# Reading a phosphatase surface, one binder change at a time

The target is an inositol monophosphatase from Nocardioidaceae, a member of an enzyme family that removes phosphate from inositol monophosphate. The binder is a 79-residue minibinder built from helices.

The target surface it covers has two characters. One is greasy: L149, L168, A169, V170, L199 and V201, lying on strands and a nearby loop. The other is positively charged: R144, R145, K173 and R196, around the edges. P147 and P198 add firm nonpolar spots in the loops.

Target sequence: MQEVAAEVITPRFGRLDEGEVASKRRPGDLVTVADREAEVLLTRALGAAYPGALVLGEEAVAADPSLLVRFGSAEHAFTVDPVDGTRHFVAGSPDHAVMLAEVRSGEVVRSWVWQPQHRCAYVAERGAGAFCGERRVRRPGKARRMPRLTGTCCGVDYPRLAEGTADLAVYLKQKPWDHLPGRLLLTEAGGSVRRRGPLLVASGS

Starting binder sequence: DKKEKAFEFLEDFARSVDEDFDLDELREFVENVLDGFDDFDDDDDDDIFDTFEFIMVVLADYYGVDADEYLEKFKKEFR

Backbone model:
């Protein structure tokens, strides 16, 4: 049952990439529609697989802001971000992602970060580590003298931090659907996510 | 432009910590962080300069150095 999100995410965004976007007027408009449709599909699939779980996404919160408050006290919830890196997706760049997190009693317990154009599916489970396919993702323990900075989008940044190909990312905005999936992925790979004043700081150490 | 002067201040700080610091990479990094203000009417200079200050703090933490002197100078010039 817990693989339902991966089964829904992977096939859906493969079809969205293949032609629907290229046949319309401005790509930004099309991606926005695709975002909404994907969030609806993911929400339905999760609701069917996990009755009683709250599903939090950007469109759902826009339609009902009280959902964000209820998420804070929910015993079982998911966050969904079906197109992280929309600017890159519209530009045809491979730097975009689909993100999902499972939360139980305020703690992120599982996460998925899928980069369709890179064909990378990152999975993390609290206490069990981070993986891309069967390969364990564990960032090297050595800090570099000069940090490799990243700031593309959460769905690209967190895997880079987890793999050790980047060292530091910083964010002003901290929407749960943008950050909870990557937070678990990074911490299970040996990195950290901390707050410094108004900033969320994601680092490989 | 106060924002540009804040960039130059941050760049001076970064080079004081590591003279080989890639300033183009730093500027792109900061610009991407500051894009977070574009969704709002973000003419509030205090929020922007808080961001520069905390970026200096984050870099200082990474290098294990004390940024207090730079932070005091930054506050006097931009706050």
């Amino acid at each position: 049952m817990q693989e339902v999100a991966a089964e829904v995410i992977t096939p859906r965004f493969g079809r969205l990439d293949e032609g629907e976007v290229a046949s319309k007027r401005r790509p930004g408009d099309l991606v926005t529609v695709a975002d909404r449709e994907a969030e609806v599909l993911l929400t339905r699939a999760l609701g069917a697989a996990y009755p009683g779980a709250l599903v939090l996404g950007e469109e759902a919160v826009a339609a009902d802001p009280s959902l964000l408050v209820r998420f804070g006290s929910a015993e079982h919830a998911f966050t969904v971000d079906p197109v992280d890196g929309t600017r890159h997706f519209v530009a045809g760049s491979p730097d975009h992602a689909v993100m999902l997190a499972e939360v139980r009693s305020g703690e992120v317990v599982r996460s998925w970060v899928w980069q369709p154009q890179h064909r990378c599916a990152y999975v993390a489970e609290r206490g069990a580590g981070a993986f891309c396919g069967e390969r364990r993702v564990r960032r090297p323990g050595k800090a570099r003298r000069m940090p490799r900075l990243t700031g593309t989008c959460c769905g690209v940044d967190y895997p880079r931090l987890a793999e050790g190909t980047a060292d530091l990312a910083v964010y002003l905005k901290q929407k749960p659907w943008d950050h909870l999936p990557g937070r678990l992925l990074l911490t299970e790979a040996g990195g950290s996510v901390r707050r410094r004043g108004p900033l969320l700081v994601a680092s490989g150490s | 432009d106060k924002k540009e002067k804040a960039f130059e201040f941050l760049e001076d700080f970064a080079r004081s910590v590591d003279e080989d610091f890639d300033l183009d990479e730093l500027r792109e990094f900061v610009e991407n962080v500051l894009d977070g203000f574009d969704d709002f009417d973000d003419d509030d200079d205090d929020d922007i300069f808080d961001t520069f200050e905390f970026i200096m703090v984050v870099l200082a933490d990474y290098y294990g150095v004390d940024a207090d002197e730079y932070l005091e100078k930054f506050k006097k010039e931009f706050r």

Every target residue discussed here is numbered above 140, and every binder residue below 80. In the starting model, helix 2 of the binder lays F29 and V33 on the greasy patch, while helix 3 brings F54, V58, D61, Y62 and Y63. Acidic residues face the positive rim: D18 pairs with R145, D39 with K173 and D61 with R196.

Both the structures and the verdicts below are computed, not measured in a laboratory. Each variant is compared with the running best, which at first is the starting design.

## 1. F29H/Y62F

Problem: Can two aromatic contacts be altered at once? On helix 2, F29 packs on the target's L149, A169 and V170. On helix 3, Y62 packs on R144 and P147, and its side chain hydrogen-bonds to the backbone of R144. The variant makes F29 a histidine and removes the hydroxyl of Y62.

Solution: Predicted binding is far weaker, and the running best stays. The model no longer places the binder reliably, so the new contacts can't be read. Histidine is more polar than phenylalanine, which probably suits the greasy patch less, but the loss can't be divided between the two changes.

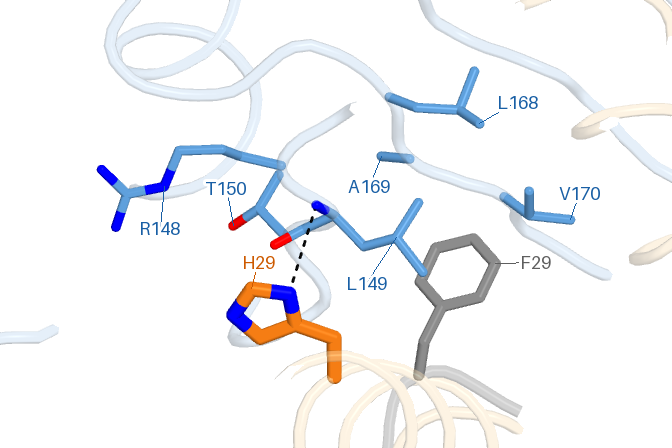
Close-up of F29H near the target's L149, A169 and V170, with the old side chain in gray, the new one in orange and target residues in blue. In every panel, a dashed line is a polar contact in that particular model; some don't hold up in repeat predictions, and the text doesn't count them.

## 2. L59F/Y63K

Problem: What if helix 3 gains an aromatic ring at one position and gives one up at another? L59 only grazes the target's L168. Y63 packs on R145 and P147, and its side chain hydrogen-bonds to the backbone of R145. The variant is L59F/Y63K.

Solution: This variant is less likely to bind, by the model, and is set aside. F59 does reach P147, L149 and L168. K63 keeps the hydrogen bond and the contact with R145 but loses P147. A likely reason is charge: lysine puts a second positive group beside R145.

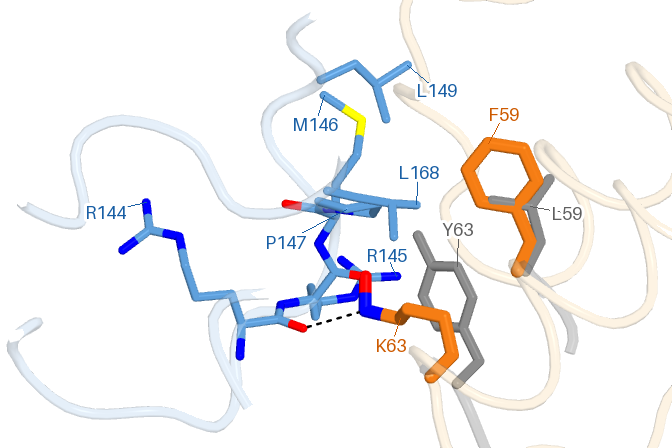
Close-up of Y63K and L59F near the target's R145, P147, L149 and L168.

## 3. F52S/F54N

Problem: How much does helix 3 depend on its phenylalanines? F52 has no steady contact with the target, while F54 packs on R196, G197, P198 and L199. Both become smaller and polar in F52S/F54N.

Solution: Predicted binding is about the same, so the running best is kept. N54 holds on to L199 only, and S52 still touches nothing steadily. Elsewhere, the binder's D38 comes to rest on K173. The lost packing at F54 would suggest a penalty, and the contacts don't explain why none appears.

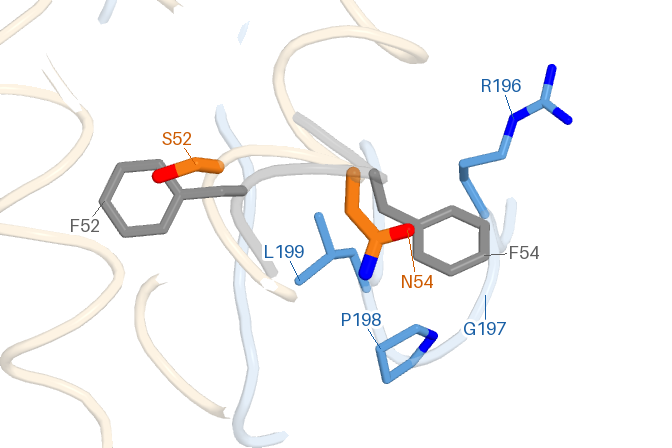
Close-up of F54N and F52S near the target's R196, G197, P198 and L199.

## 4. L26A/F54R

Problem: What does a positive charge do at position 54? F54 packs on the target's R196, G197, P198 and L199, and the variant replaces it with arginine. It also trims L26, a helix 2 residue that just brushes L149, to alanine.

Solution: By the model, this variant is far less likely to bind, and it is not carried forward. No dependable placement comes out, so there are no new contacts to interpret. Arginine beside the target's R196 would bring like charges together, a plausible cause, though L26A may share the blame.

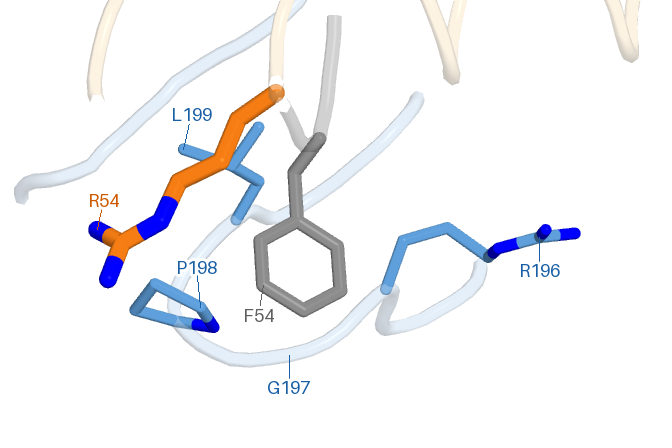
Close-up of F54R near the target's R196, G197, P198 and L199.

## 5. L34R/Y63W

Problem: Can a larger aromatic replace Y63? The tyrosine packs on the target's R145 and P147 and hydrogen-bonds to the backbone of R145. The variant makes it tryptophan, and also turns L34, a helix 2 residue without steady target contact, into arginine.

Solution: Predicted binding is weaker, and the running best is unchanged. W63 keeps the hydrogen bond but loses its packing on R145 and P147. E25 also lets go of L149, while D61 gains a salt bridge with R194. R34 touches nothing on the target. The lost packing at 63 may matter, but L34R could contribute too.

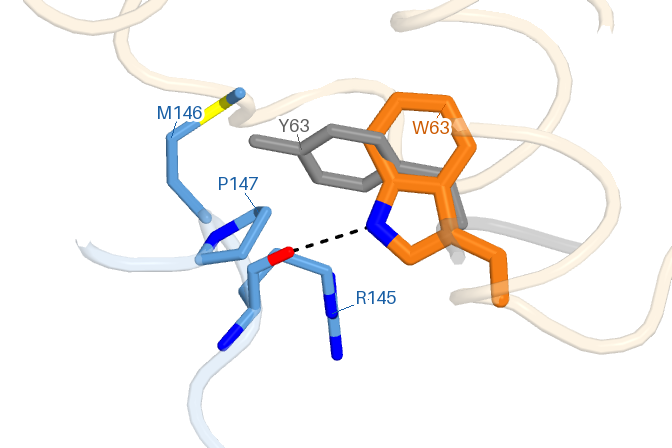
Close-up of Y63W near the target's R145, M146 and P147.

## 6. E25W/L34I

Problem: Would a big aromatic serve better than an acid at position 25? On helix 2, E25 packs on the target's L149 and its side chain hydrogen-bonds to that residue's backbone. The variant is E25W, together with L34I at a position that has no steady target contact.

Solution: The model sees no real difference, and the running best holds its place. W25 packs on M146, P147 and L149 and hydrogen-bonds to the backbone of P147. Meanwhile F29 leaves A169 for L168, and V58 loses L168 and R196. The gains at 25 may simply be offset by these losses.

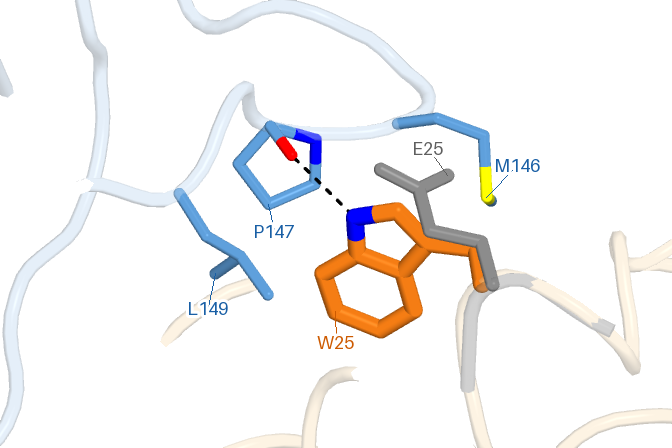
Close-up of E25W near the target's M146, P147 and L149, with the old binder laid onto the new pose.

## 7. V33I/F54N

Problem: Does a slightly larger side chain help on the greasy patch? V33 packs on the target's V170, and the variant makes it isoleucine. It also brings F54N, replacing a ring that packs on R196, G197, P198 and L199.

Solution: Predicted binding is essentially level, so nothing is carried forward. I33 still packs on V170, and N54 keeps only L199. E25 loses its hydrogen bond to L149. Valine and isoleucine are both nonpolar and close in size, which fits the small effect.

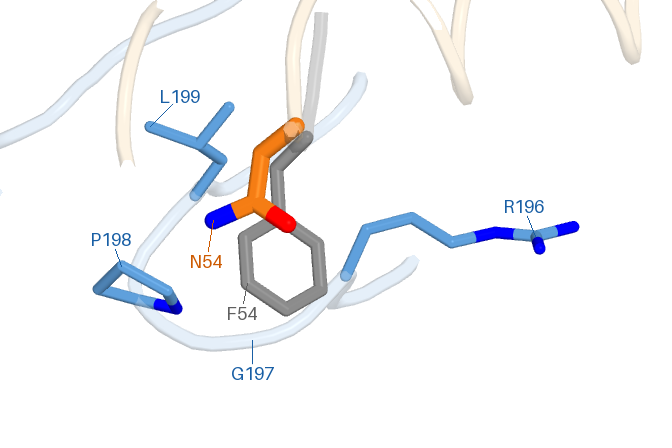
Close-up of F54N near the target's R196, G197, P198 and L199.

## 8. I55L/Y63W

Problem: How does tryptophan at 63 fare with a different partner? Y63 packs on the target's R145 and P147 and hydrogen-bonds to the backbone of R145. I55, also on helix 3, just grazes L199. The variant is I55L/Y63W.

Solution: Predicted binding is much weaker, and the running best remains. The whole binder shifts on the target. W63 keeps its hydrogen bond but again loses the packing on R145 and P147, L55 has no steady contact, and F29 trades A169 for M146. Tryptophan's larger ring system may not fit beside P147, though this pair alone can't clear I55L.

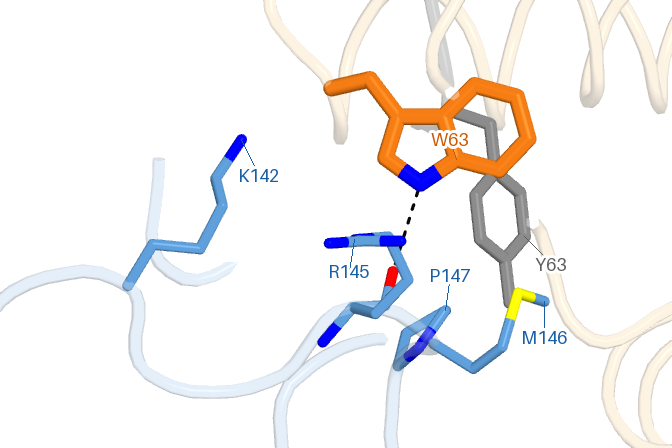
Close-up of Y63W near the target's R145, M146 and P147.

## 9. L34M/I55F

Problem: Can position 55 do more with an aromatic ring? I55 only grazes the target's L199, and L34 has no steady contact. The variant is L34M/I55F.

Solution: It comes out about even with the running best, which stays. F55 now packs on V170 and L199, M34 brushes L172, and F37 adds K173. E25 gives up its hydrogen bond to L149. The added greasy contact brings no predicted benefit, and the contacts don't settle why.

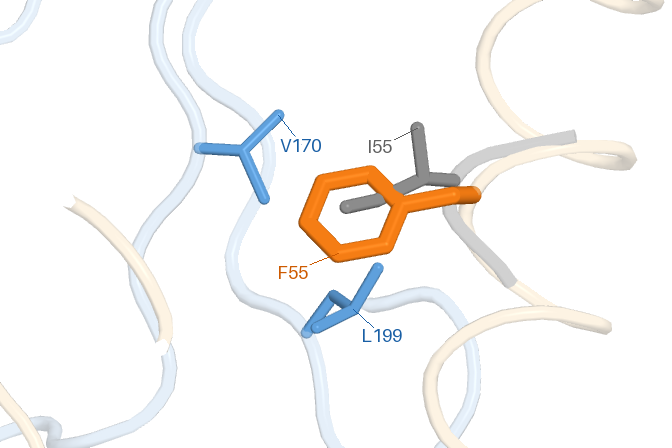
Close-up of I55F near the target's V170 and L199.

## 10. F29Y/L34F

Problem: Does F29 tolerate a single added hydroxyl? It packs on the target's L149, A169 and V170. The variant makes it tyrosine, and makes L34, which has no steady target contact, phenylalanine.

Solution: By the model, the variant is far less likely to bind, and it is dropped. The binder shifts, Y29 packs on M146 instead of its old partners, and V33 loses V170. F34 still meets nothing steadily. The hydroxyl is polar and probably less at home on the greasy patch, but L34F may also play a part.

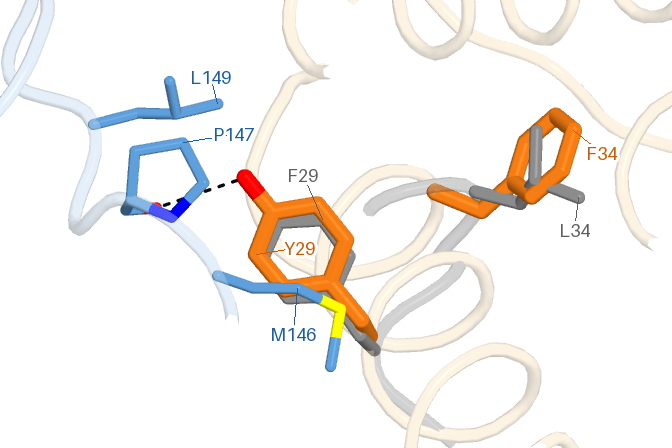
Close-up of F29Y and L34F near the target's M146, P147 and L149, with the old binder laid onto the new pose.

## 11. G36Y/V57W

Problem: Is there room for large aromatics at the edges? G36, at the end of helix 2, brushes the target's L172 and K173. V57, on helix 3, brushes R196. The variant is G36Y/V57W.

Solution: Predicted binding is weaker, and the running best is retained. Y36 packs on V170 and Y171 and hydrogen-bonds to the backbone of V170, while W57 packs on R196 and V201. Yet the binder shifts, F29 leaves A169 and E25 loses L149. The added bulk probably pushes established contacts out of place.

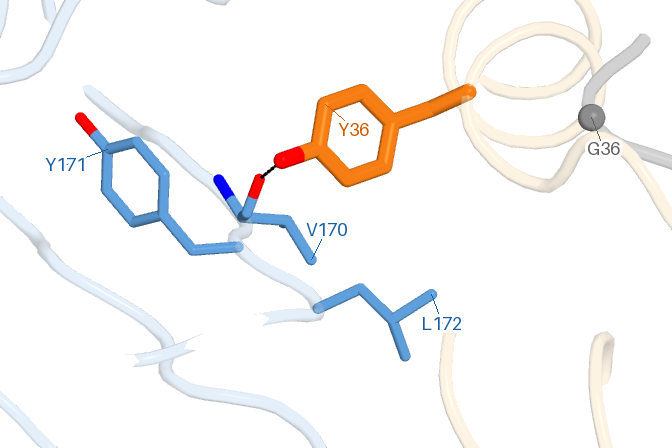
Close-up of G36Y near the target's V170, Y171 and L172, with the old binder laid onto the new pose.

## 12. F21I/I55L

Problem: What happens when two lightly used greasy residues change shape? F21, in a loop, just touches the target's M146, and I55 just touches L199. The variant is F21I/I55L.

Solution: Predicted binding is stronger, and this variant becomes the running best. L55 now packs on L199, while I21 has no steady contact. F29 adds T150, F37 adds K173 and T51 adds L172. E25 loses its hydrogen bond and packing at L149. The firmer greasy contact at 55 may help, but F21I came along, so neither change earns the credit alone.

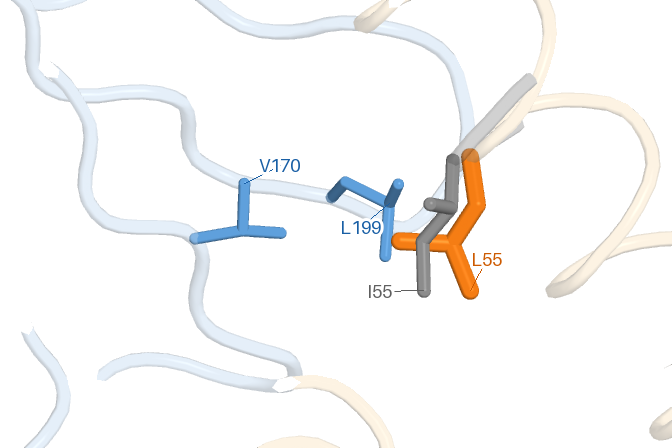
Close-up of I55L near the target's V170 and L199.

## 13. L26V/F29W

Problem: Can F29 grow into a tryptophan? In the new running best it packs on the target's L149, T150, A169 and V170. The variant pairs F29W with L26V, at a position that only brushes L149.

Solution: Predicted binding falls a long way, and the running best stands. W29 still packs on L149, T150 and V170, with L168 in place of A169. D38 takes over the salt bridge with K173 from D39. These contacts look respectable and don't account for so large a drop.

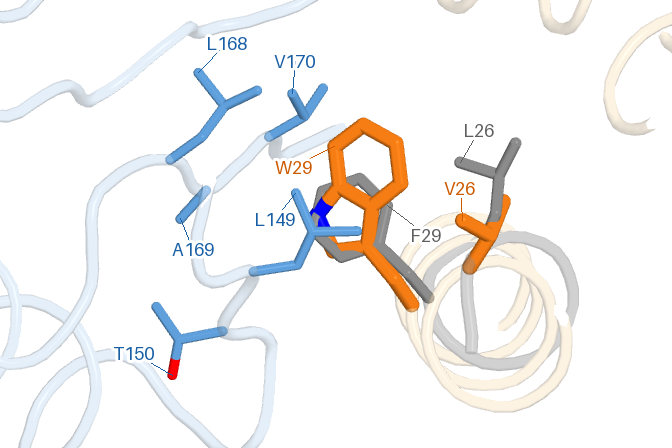
Close-up of F29W and L26V near the target's L149, T150, L168, A169 and V170.

## 14. E25D/Y63W

Problem: Does tryptophan at 63 suit the new running best? There, Y63 packs on the target's P147 and E25 barely meets L149. The variant is E25D/Y63W.

Solution: This one is far less likely to bind, by the model, and is not kept. W63 packs on R145 and hydrogen-bonds to its backbone, but loses P147. The binder shifts, and F29 leaves T150, A169 and V170. The loss of F29's greasy contacts is a plausible reason, whichever change sets it off.

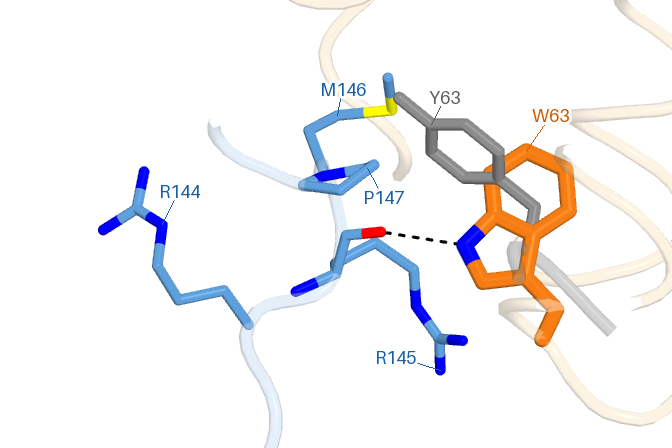
Close-up of Y63W near the target's R144, R145, M146 and P147.

## 15. G36D/D50E

Problem: Can small acidic adjustments help at the edges? G36 has no steady contact in the running best, and D50, on helix 3, brushes the target's P198. The variant is G36D/D50E.

Solution: Predicted binding is stronger, and this variant becomes the running best. E50 packs on P198, and D36 comes just within reach of K173, though D39 loses its salt bridge there. Glutamate is longer than aspartate, which probably helps it reach P198. The two changes arrive together, so their shares are unknown.

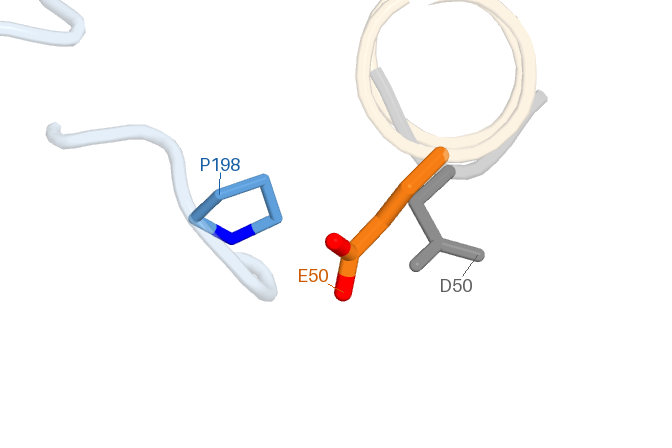
Close-up of D50E near the target's P198.

## What this target wants from a binder

No further changes follow, so the overall best is the F21I/I55L/G36D/D50E design, whose predicted binding is far stronger than the starting design's.

Final binder sequence: DKKEKAFEFLEDFARSVDEDIDLDELREFVENVLDDFDDFDDDDDDDIFETFEFLMVVLADYYGVDADEYLEKFKKEFR

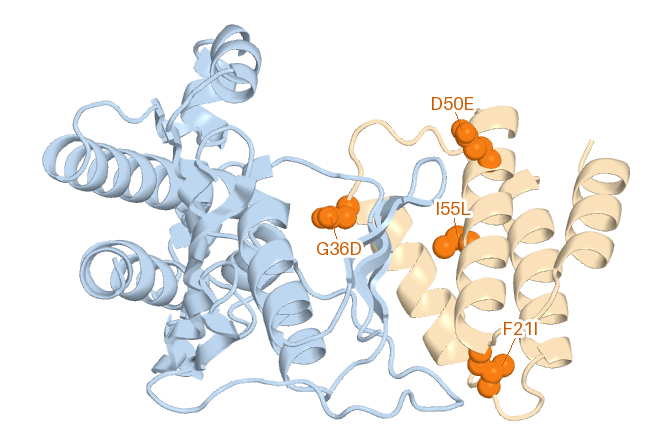
The whole final complex, with the target in pale blue, the binder in pale orange and the side chains that differ from the start as orange spheres.

The predictions favor a greasy core on helix 2. F29 sits on L149, T150, A169 and V170, and histidine, tyrosine and tryptophan there all come with large losses, though each had a partner change. V33 supports it on V170 and L172, where isoleucine seems tolerated. F37 covers L172 and K173.

On helix 3, a nonpolar residue suits position 55, facing L199. Leucine appears in the improved design, and phenylalanine roughly breaks even. V58 packs on L168, R196 and V201. F54 is more forgiving than its contacts suggest: asparagine is about neutral, but arginine, near R196, is best avoided.

Y63 is best left as tyrosine. Lysine and tryptophan both lose P147 and both appear only in weaker variants, always with another change. Its neighbor Y62 hydrogen-bonds to the backbone of R144, and its one tested change came in a failed pair.

Around the positive rim, acids are the natural match. D61 pairs with R196, and D36 and E50 belong to the improved design. The E25 contact with L149 looks dispensable, since predicted binding improves without it. Large aromatics at 36 and 57 are a poor bet together, because new contacts count for little if the binder shifts off its core.